Biochemist: What is the starting design, and how does it sit? The target is a tetratricopeptide repeat protein, possibly a single domain, from an unclassified Janthinobacterium.

Target sequence: MIPLATEKMSKMQEIGRQARAEIAAGNPDAAQALLEKAWQLIPLPRAQCHDSVSLARGALRLMAFSGKPSLALRWISELENLPVSDLDPGPDFLQGVTYYELCDLRRAYEHFQRSFTMSKGRCFVDEDPKYLAFYREHAAKGK

Starting minibinder, 69 residues: MKRVKVSLDDPEGLLILLANHFGMEESIESLEALTGEEFLARAKAMDKKNPNVSPEVLIKARERYRASQ

Structural biologist: Its N-terminal loop runs along target residues P83 to D88, helix 1 lies against target H50, V53 and S54, and the end of helix 3 and the following loop reach target R57, R61 and R122. Every structure and every effect on binding here is computed, not measured.

Biochemist: Binder M24 touches target M12 and Q13, and the binder's N52 backbone hydrogen-bonds to target R122. Is M24R/N52K predicted to be an improvement on the start?

Structural biologist: No, a step backward. No reliable binding pose emerges, so neither added positive charge can be singled out.

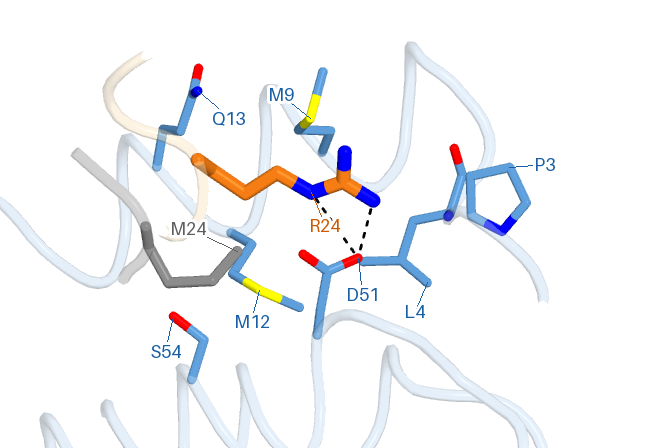
M24R near target M9, M12 and Q13, with the old side chain gray, the new one orange and target residues blue. Dashes in these pictures mark polar contacts in a single prediction; the text follows the consensus of the predictions, so the two can differ.

Biochemist: Binder R3 forms a salt bridge with target D92, and binder A19 rests against target H50. Is R3E/A19L modelled as worse at binding?

Structural biologist: Yes, it is worse, and its placement is uncertain. Glutamate may be repelled by target D86 and D92, though the bulkier leucine could also contribute.

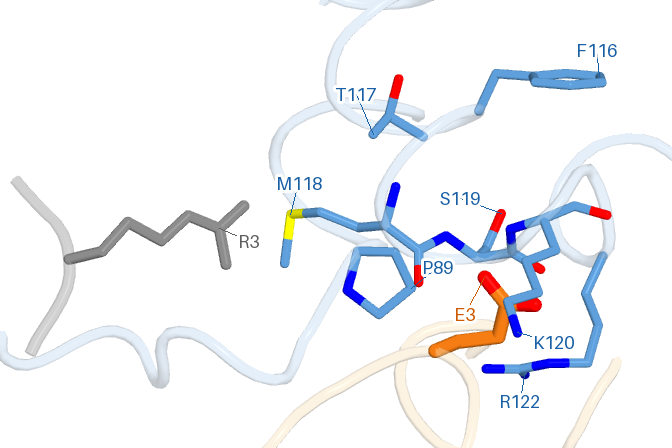
R3E, laid onto the earlier design's pose, with target M118, S119 and K120.

Biochemist: Binder L17 touches target L87, while binder A19 meets target H50 and S54. Does L17I/A19G help or hurt?

Structural biologist: Neither, by prediction, so the start remains the running best. Isoleucine still reaches target L87, and glycine loses target H50 but keeps the backbone hydrogen bond to S54. The alanine methyl seems dispensable here.

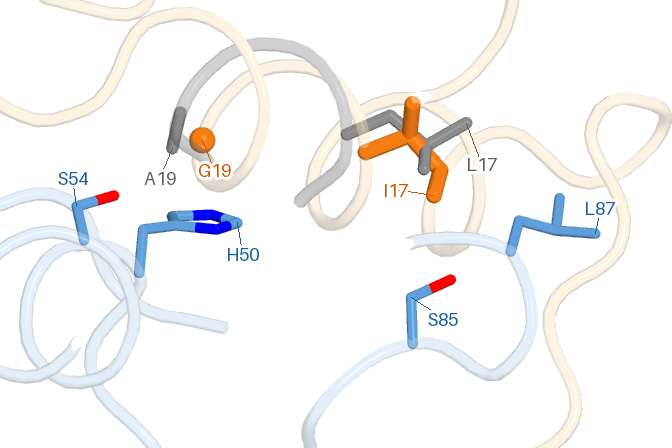
A19G and L17I with target H50, S54 and L87.

Biochemist: Binder E12 hydrogen-bonds to the target's M1 backbone, and binder M24 lies against target M12. Does E12K/M24K improve predicted binding, or is it a liability?

Structural biologist: It's a liability. The binder finds no convincing position, leaving no contacts to explain why.

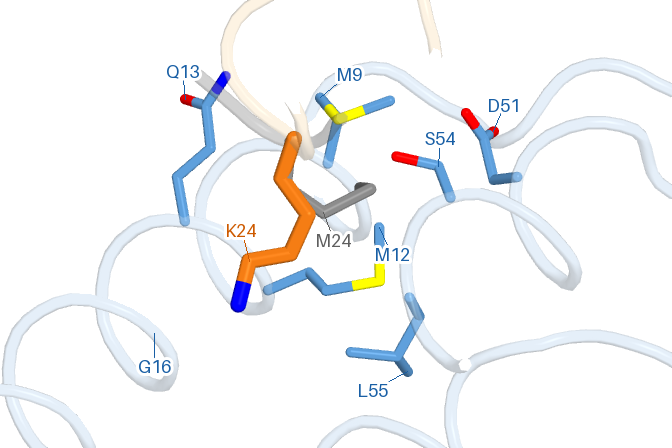
M24K with target M12, Q13 and L55.

Biochemist: Binder M1 touches target L79, V84 and P91, binder R3 pairs with target D92, and binder V4 sits on target P83. Would you expect M1T/R3N/V4Y to improve on the running best?

Structural biologist: No, it's a step backward, without a dependable pose. Asparagine cannot keep the salt bridge, which may matter, but all three mutations are suspects.

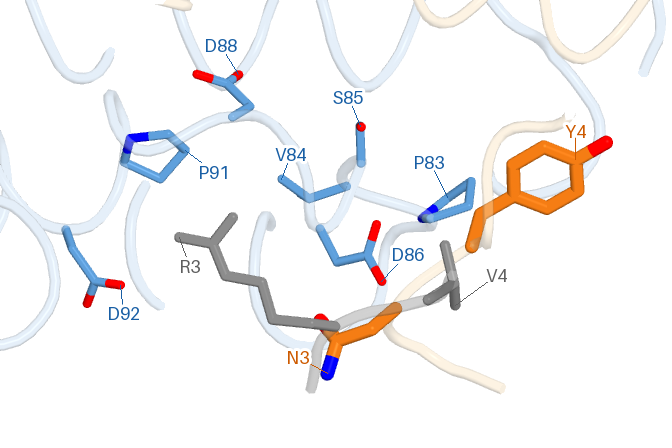
R3N and V4Y with target P83, D86 and D92.

Biochemist: Binder K5 leans on target D86, and binder I16 on target M1. Is K5F/I16M predicted to bind worse?

Structural biologist: Yes, worse, and how it docks is unclear. Removing a positive charge beside an acidic target loop is one possible cause.

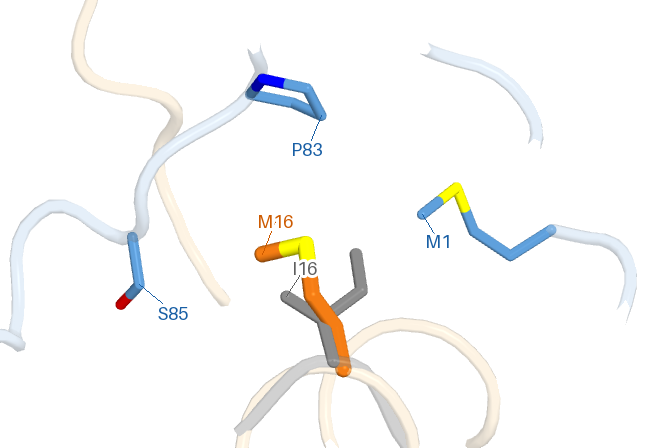
I16M with target M1, P83 and S85.

Biochemist: Binder V4 pairs backbones with target V84 and D86, and binder N52 bonds to target R122. Does V4R/N52R help or hurt?

Structural biologist: It hurts in the prediction, and no trustworthy pose reveals why. The start is still the running best.

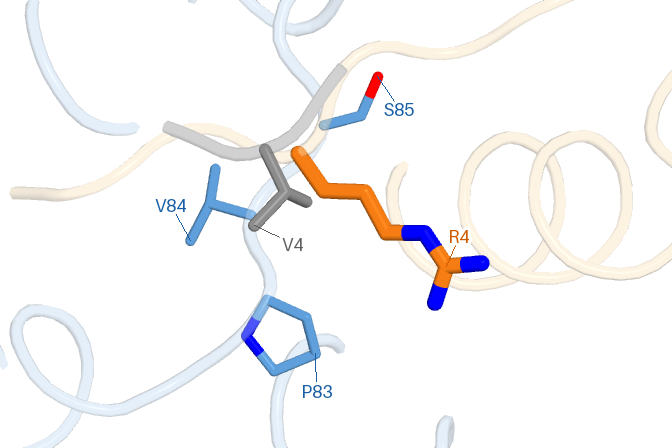
V4R with target P83, V84 and S85.

Biochemist: Binder M24 touches target M12, binder D47 forms a salt bridge with target R122, and the binder's K49 backbone bonds to target R61. Does M24K/D47H/K49Q improve binding, or is it a liability?

Structural biologist: It greatly improves predicted binding, and all three mutations carry forward. The binder's H47 backbone bonds to target R122, and binder Q49 hydrogen-bonds to target C123, V125 and E127, while binder K24 only grazes the surface. Helix 3 probably seats better against this target loop, though this design alone cannot apportion credit.

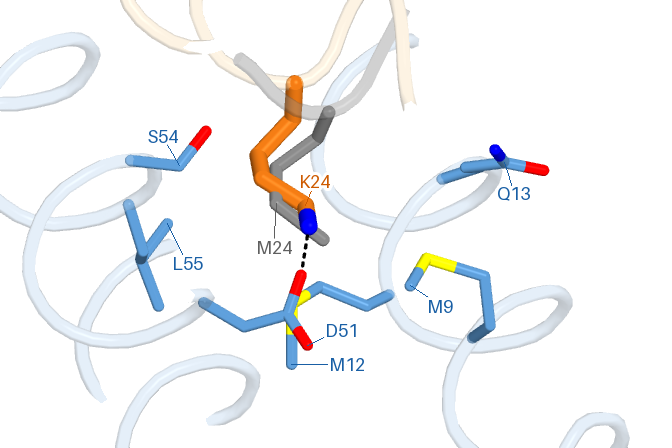
M24K with target M12, S54 and L55.

Biochemist: Binder R3 and K5 both meet target D86, and binder K48 now touches target V125 and pairs with D126. Is R3Q/K5E/K48F a predicted improvement on the running best?

Structural biologist: No, a large step backward, with no reliable placement. Three positive charges vanish beside acidic target residues, which plausibly spoils the electrostatic match.

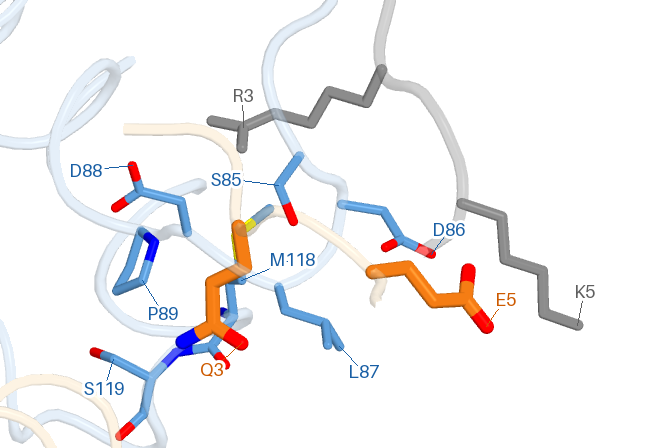
R3Q and K5E, laid onto the earlier design's pose, with target D86, D88 and M118.

Biochemist: Binder N20 nestles against target S54 and R57, and binder K48 has that salt bridge to target D126. Is N20F/K48Y worse at binding?

Structural biologist: Yes, it is predicted to be far worse, and the pose is unresolved. Crowding by the phenylalanine or loss of the salt bridge could be responsible.

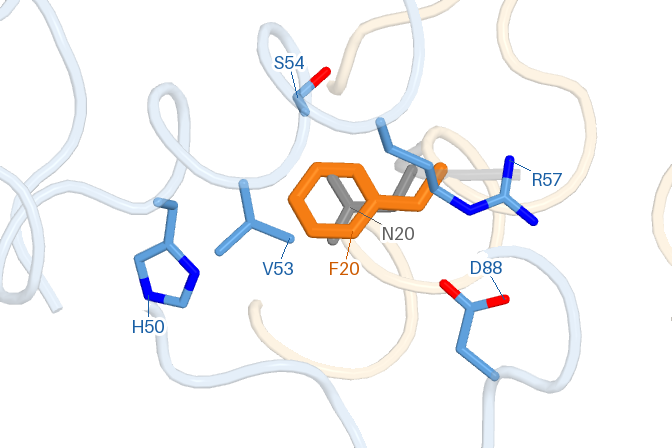
N20F with target V53, S54 and R57.

Biochemist: Binder K5 contacts target D86, and binder P51 sits against target S119 and R122. Does K5R/P51Y help or hurt?

Structural biologist: It hurts badly in the model. The arginine hardly reaches target D86, the tyrosine retains only target R122, and binder Q49 loses its backbone pairing with target C123. Proline may hold this binder loop in shape, though its effect isn't isolated.

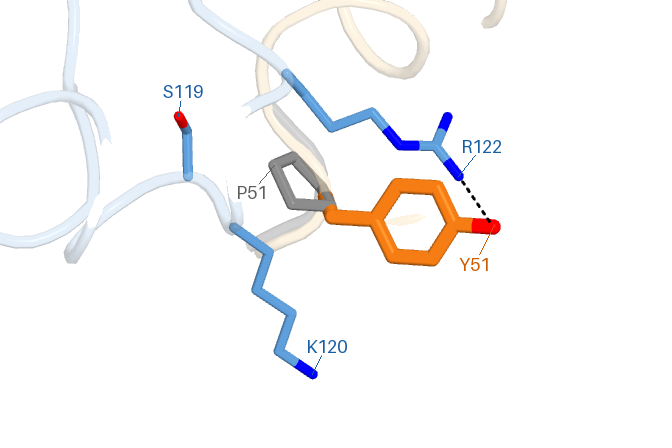
P51Y with target S119, K120 and R122.

Biochemist: Binder E25 touches target R20, and binder Q49 bonds to target C123, V125 and E127. Does E25Q/Q49S improve computed binding, or is it a liability?

Structural biologist: Neither; it's about neutral and isn't kept. Serine gives up those hydrogen bonds, while binder Q25 gains bonds to target Q13 and S54 and contact with M12 and L55. The changes may offset each other.

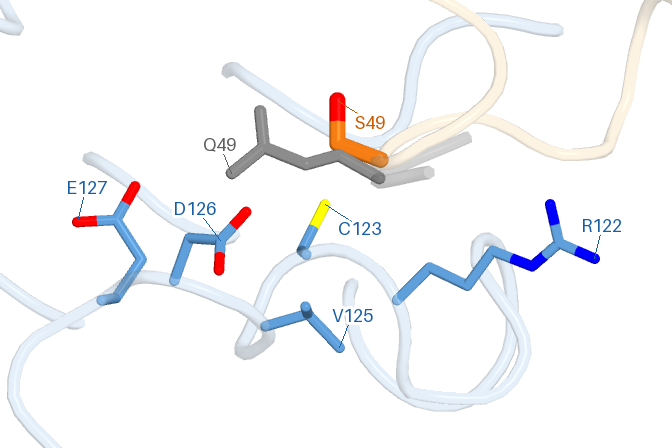
Q49S with target C123, V125 and E127.

Biochemist: Binder K24 only brushes target M12 and S54, whereas binder Q49 engages target C123, V125 and E127. Is the double reversion K24M/Q49K expected to improve on the running best?

Structural biologist: Yes, an improvement, and it becomes the running best. Methionine settles against target G16, L35, L55 and G58. Lysine keeps bonds to the target's C123 and V125 backbone and forms a salt bridge with E127. Both hydrophobic burial and charge pairing plausibly contribute.

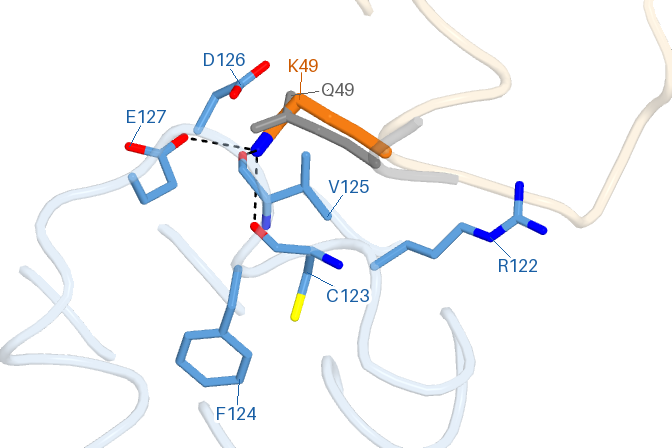
Q49K with target C123, V125 and E127.

Biochemist: Binder A19 scarcely meets target S54, and binder E25 skims target Q13 and R20. Is A19Q/E25Y predicted to bind worse than the running best?

Structural biologist: No, it is roughly equivalent, and is left behind. Glutamine hydrogen-bonds to target D51, and tyrosine lies along target G16, R17 and R20. The contacts don't explain why this brings no gain.

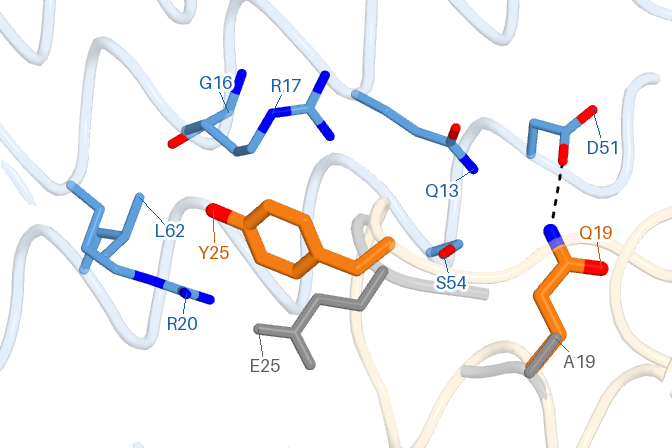
E25Y and A19Q with target G16, R20 and D51.

Biochemist: Binder L17 touches target L87 and D88. Binder N20 hydrogen-bonds to the target backbone at S54, and binder N52 does so at L87 and M118. Does L17I/N20L/N52S help or hurt?

Structural biologist: It hurts predicted binding severely. All three positions still touch the target, but those hydrogen bonds disappear. Since L17I was tolerated earlier alongside A19G, the lost asparagines are the likelier cause.

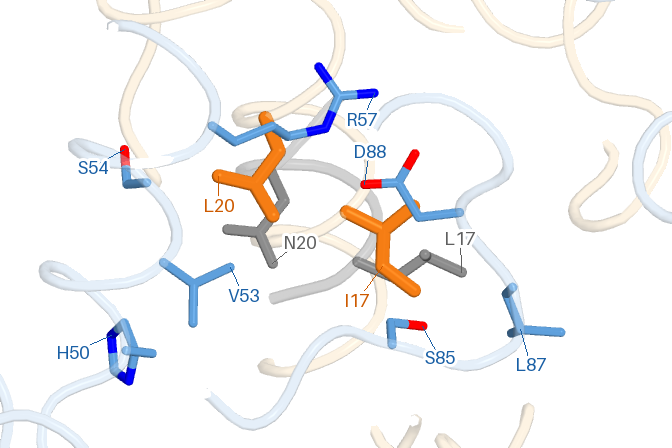
N20L and L17I with target V53, S54 and L87.

Biochemist: Binder V6 rests on target S85 and L87, and binder G23 only just reaches target S54 and G58. Does V6Y/G23Y improve binding, or is it a liability?

Structural biologist: It's a predicted liability. Binder Y6 preserves the valine's contacts, and binder Y23 engages target R57, G58 and R61. However, binder N20 loses target V53 and its bond to the S54 backbone, and binder E12 loses its bond to target H50. The added bulk may nudge helix 1.

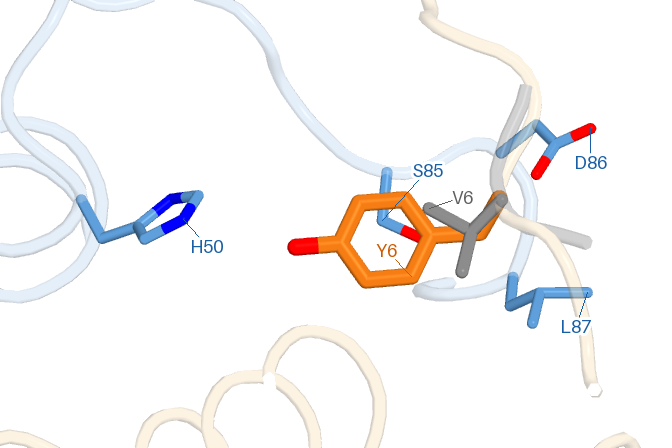
V6Y with target S85, D86 and L87.

Biochemist: Binder R3 bonds to target S85, D88 and D92, binder K5 touches target D86, and binder P51 meets target S119 and R122. Is R3N/K5F/P51E predicted to beat the running best?

Structural biologist: No, it's a large step backward. Glutamate gains a salt bridge with target R122, but asparagine retains only target D86, which phenylalanine merely grazes. Binder K49 and N52 also lose bonds to the target backbone. Losing the arginine's network and the proline's rigidity probably outweighs the new pairing.

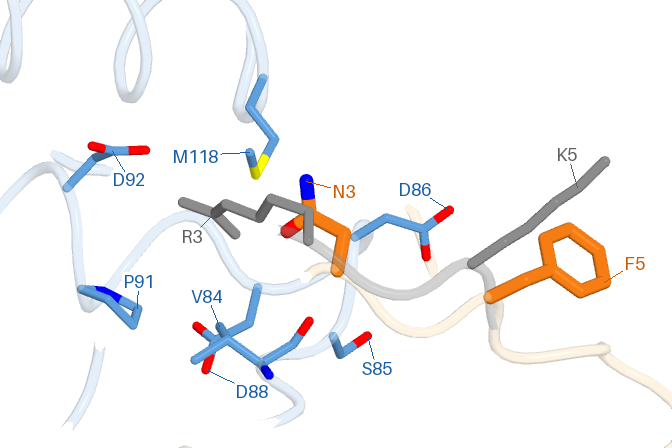
R3N and K5F with target D86, D88 and D92.

Biochemist: Which design is best overall?

Structural biologist: The one produced by K24M/Q49K: MKRVKVSLDDPEGLLILLANHFGMEESIESLEALTGEEFLARAKAMHKKNPNVSPEVLIKARERYRASQ

Those reversions leave D47H as the only difference from the start, so that mutation accounts for the far better predicted binding. The modelled interface is a confident one. Why giving up a salt bridge helps is less certain: histidine may let helix 3 and the following loop settle along target R122 to E127.

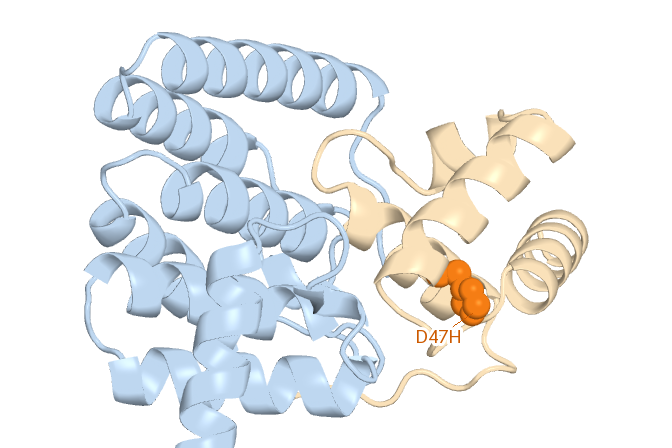
The final complex, with the target pale blue, the binder pale orange and the D47H side chain as orange spheres.

Biochemist: So what does this target want from a binder?

Structural biologist: The predictions favor an extended binder segment whose V4 and V6 backbone follows the target's V84 to D86 loop, with binder R3 reaching target D92. Against the target helices, they favor a small hydrogen-bonding side chain at binder N20 and a flexible hydrophobic one at M24. Further along the binder, they favor histidine over aspartate at 47, lysines at 48 and 49 facing target D126 and E127, then proline at 51 and asparagine at 52.

Binder positions 19 and 25 appear tolerant. The predictions argue against stripping positive charge from beside the target's acidic loops, replacing the asparagines that bond to its backbone, or adding aromatic bulk merely to gain contacts, although each warning rests on mutations made in combination.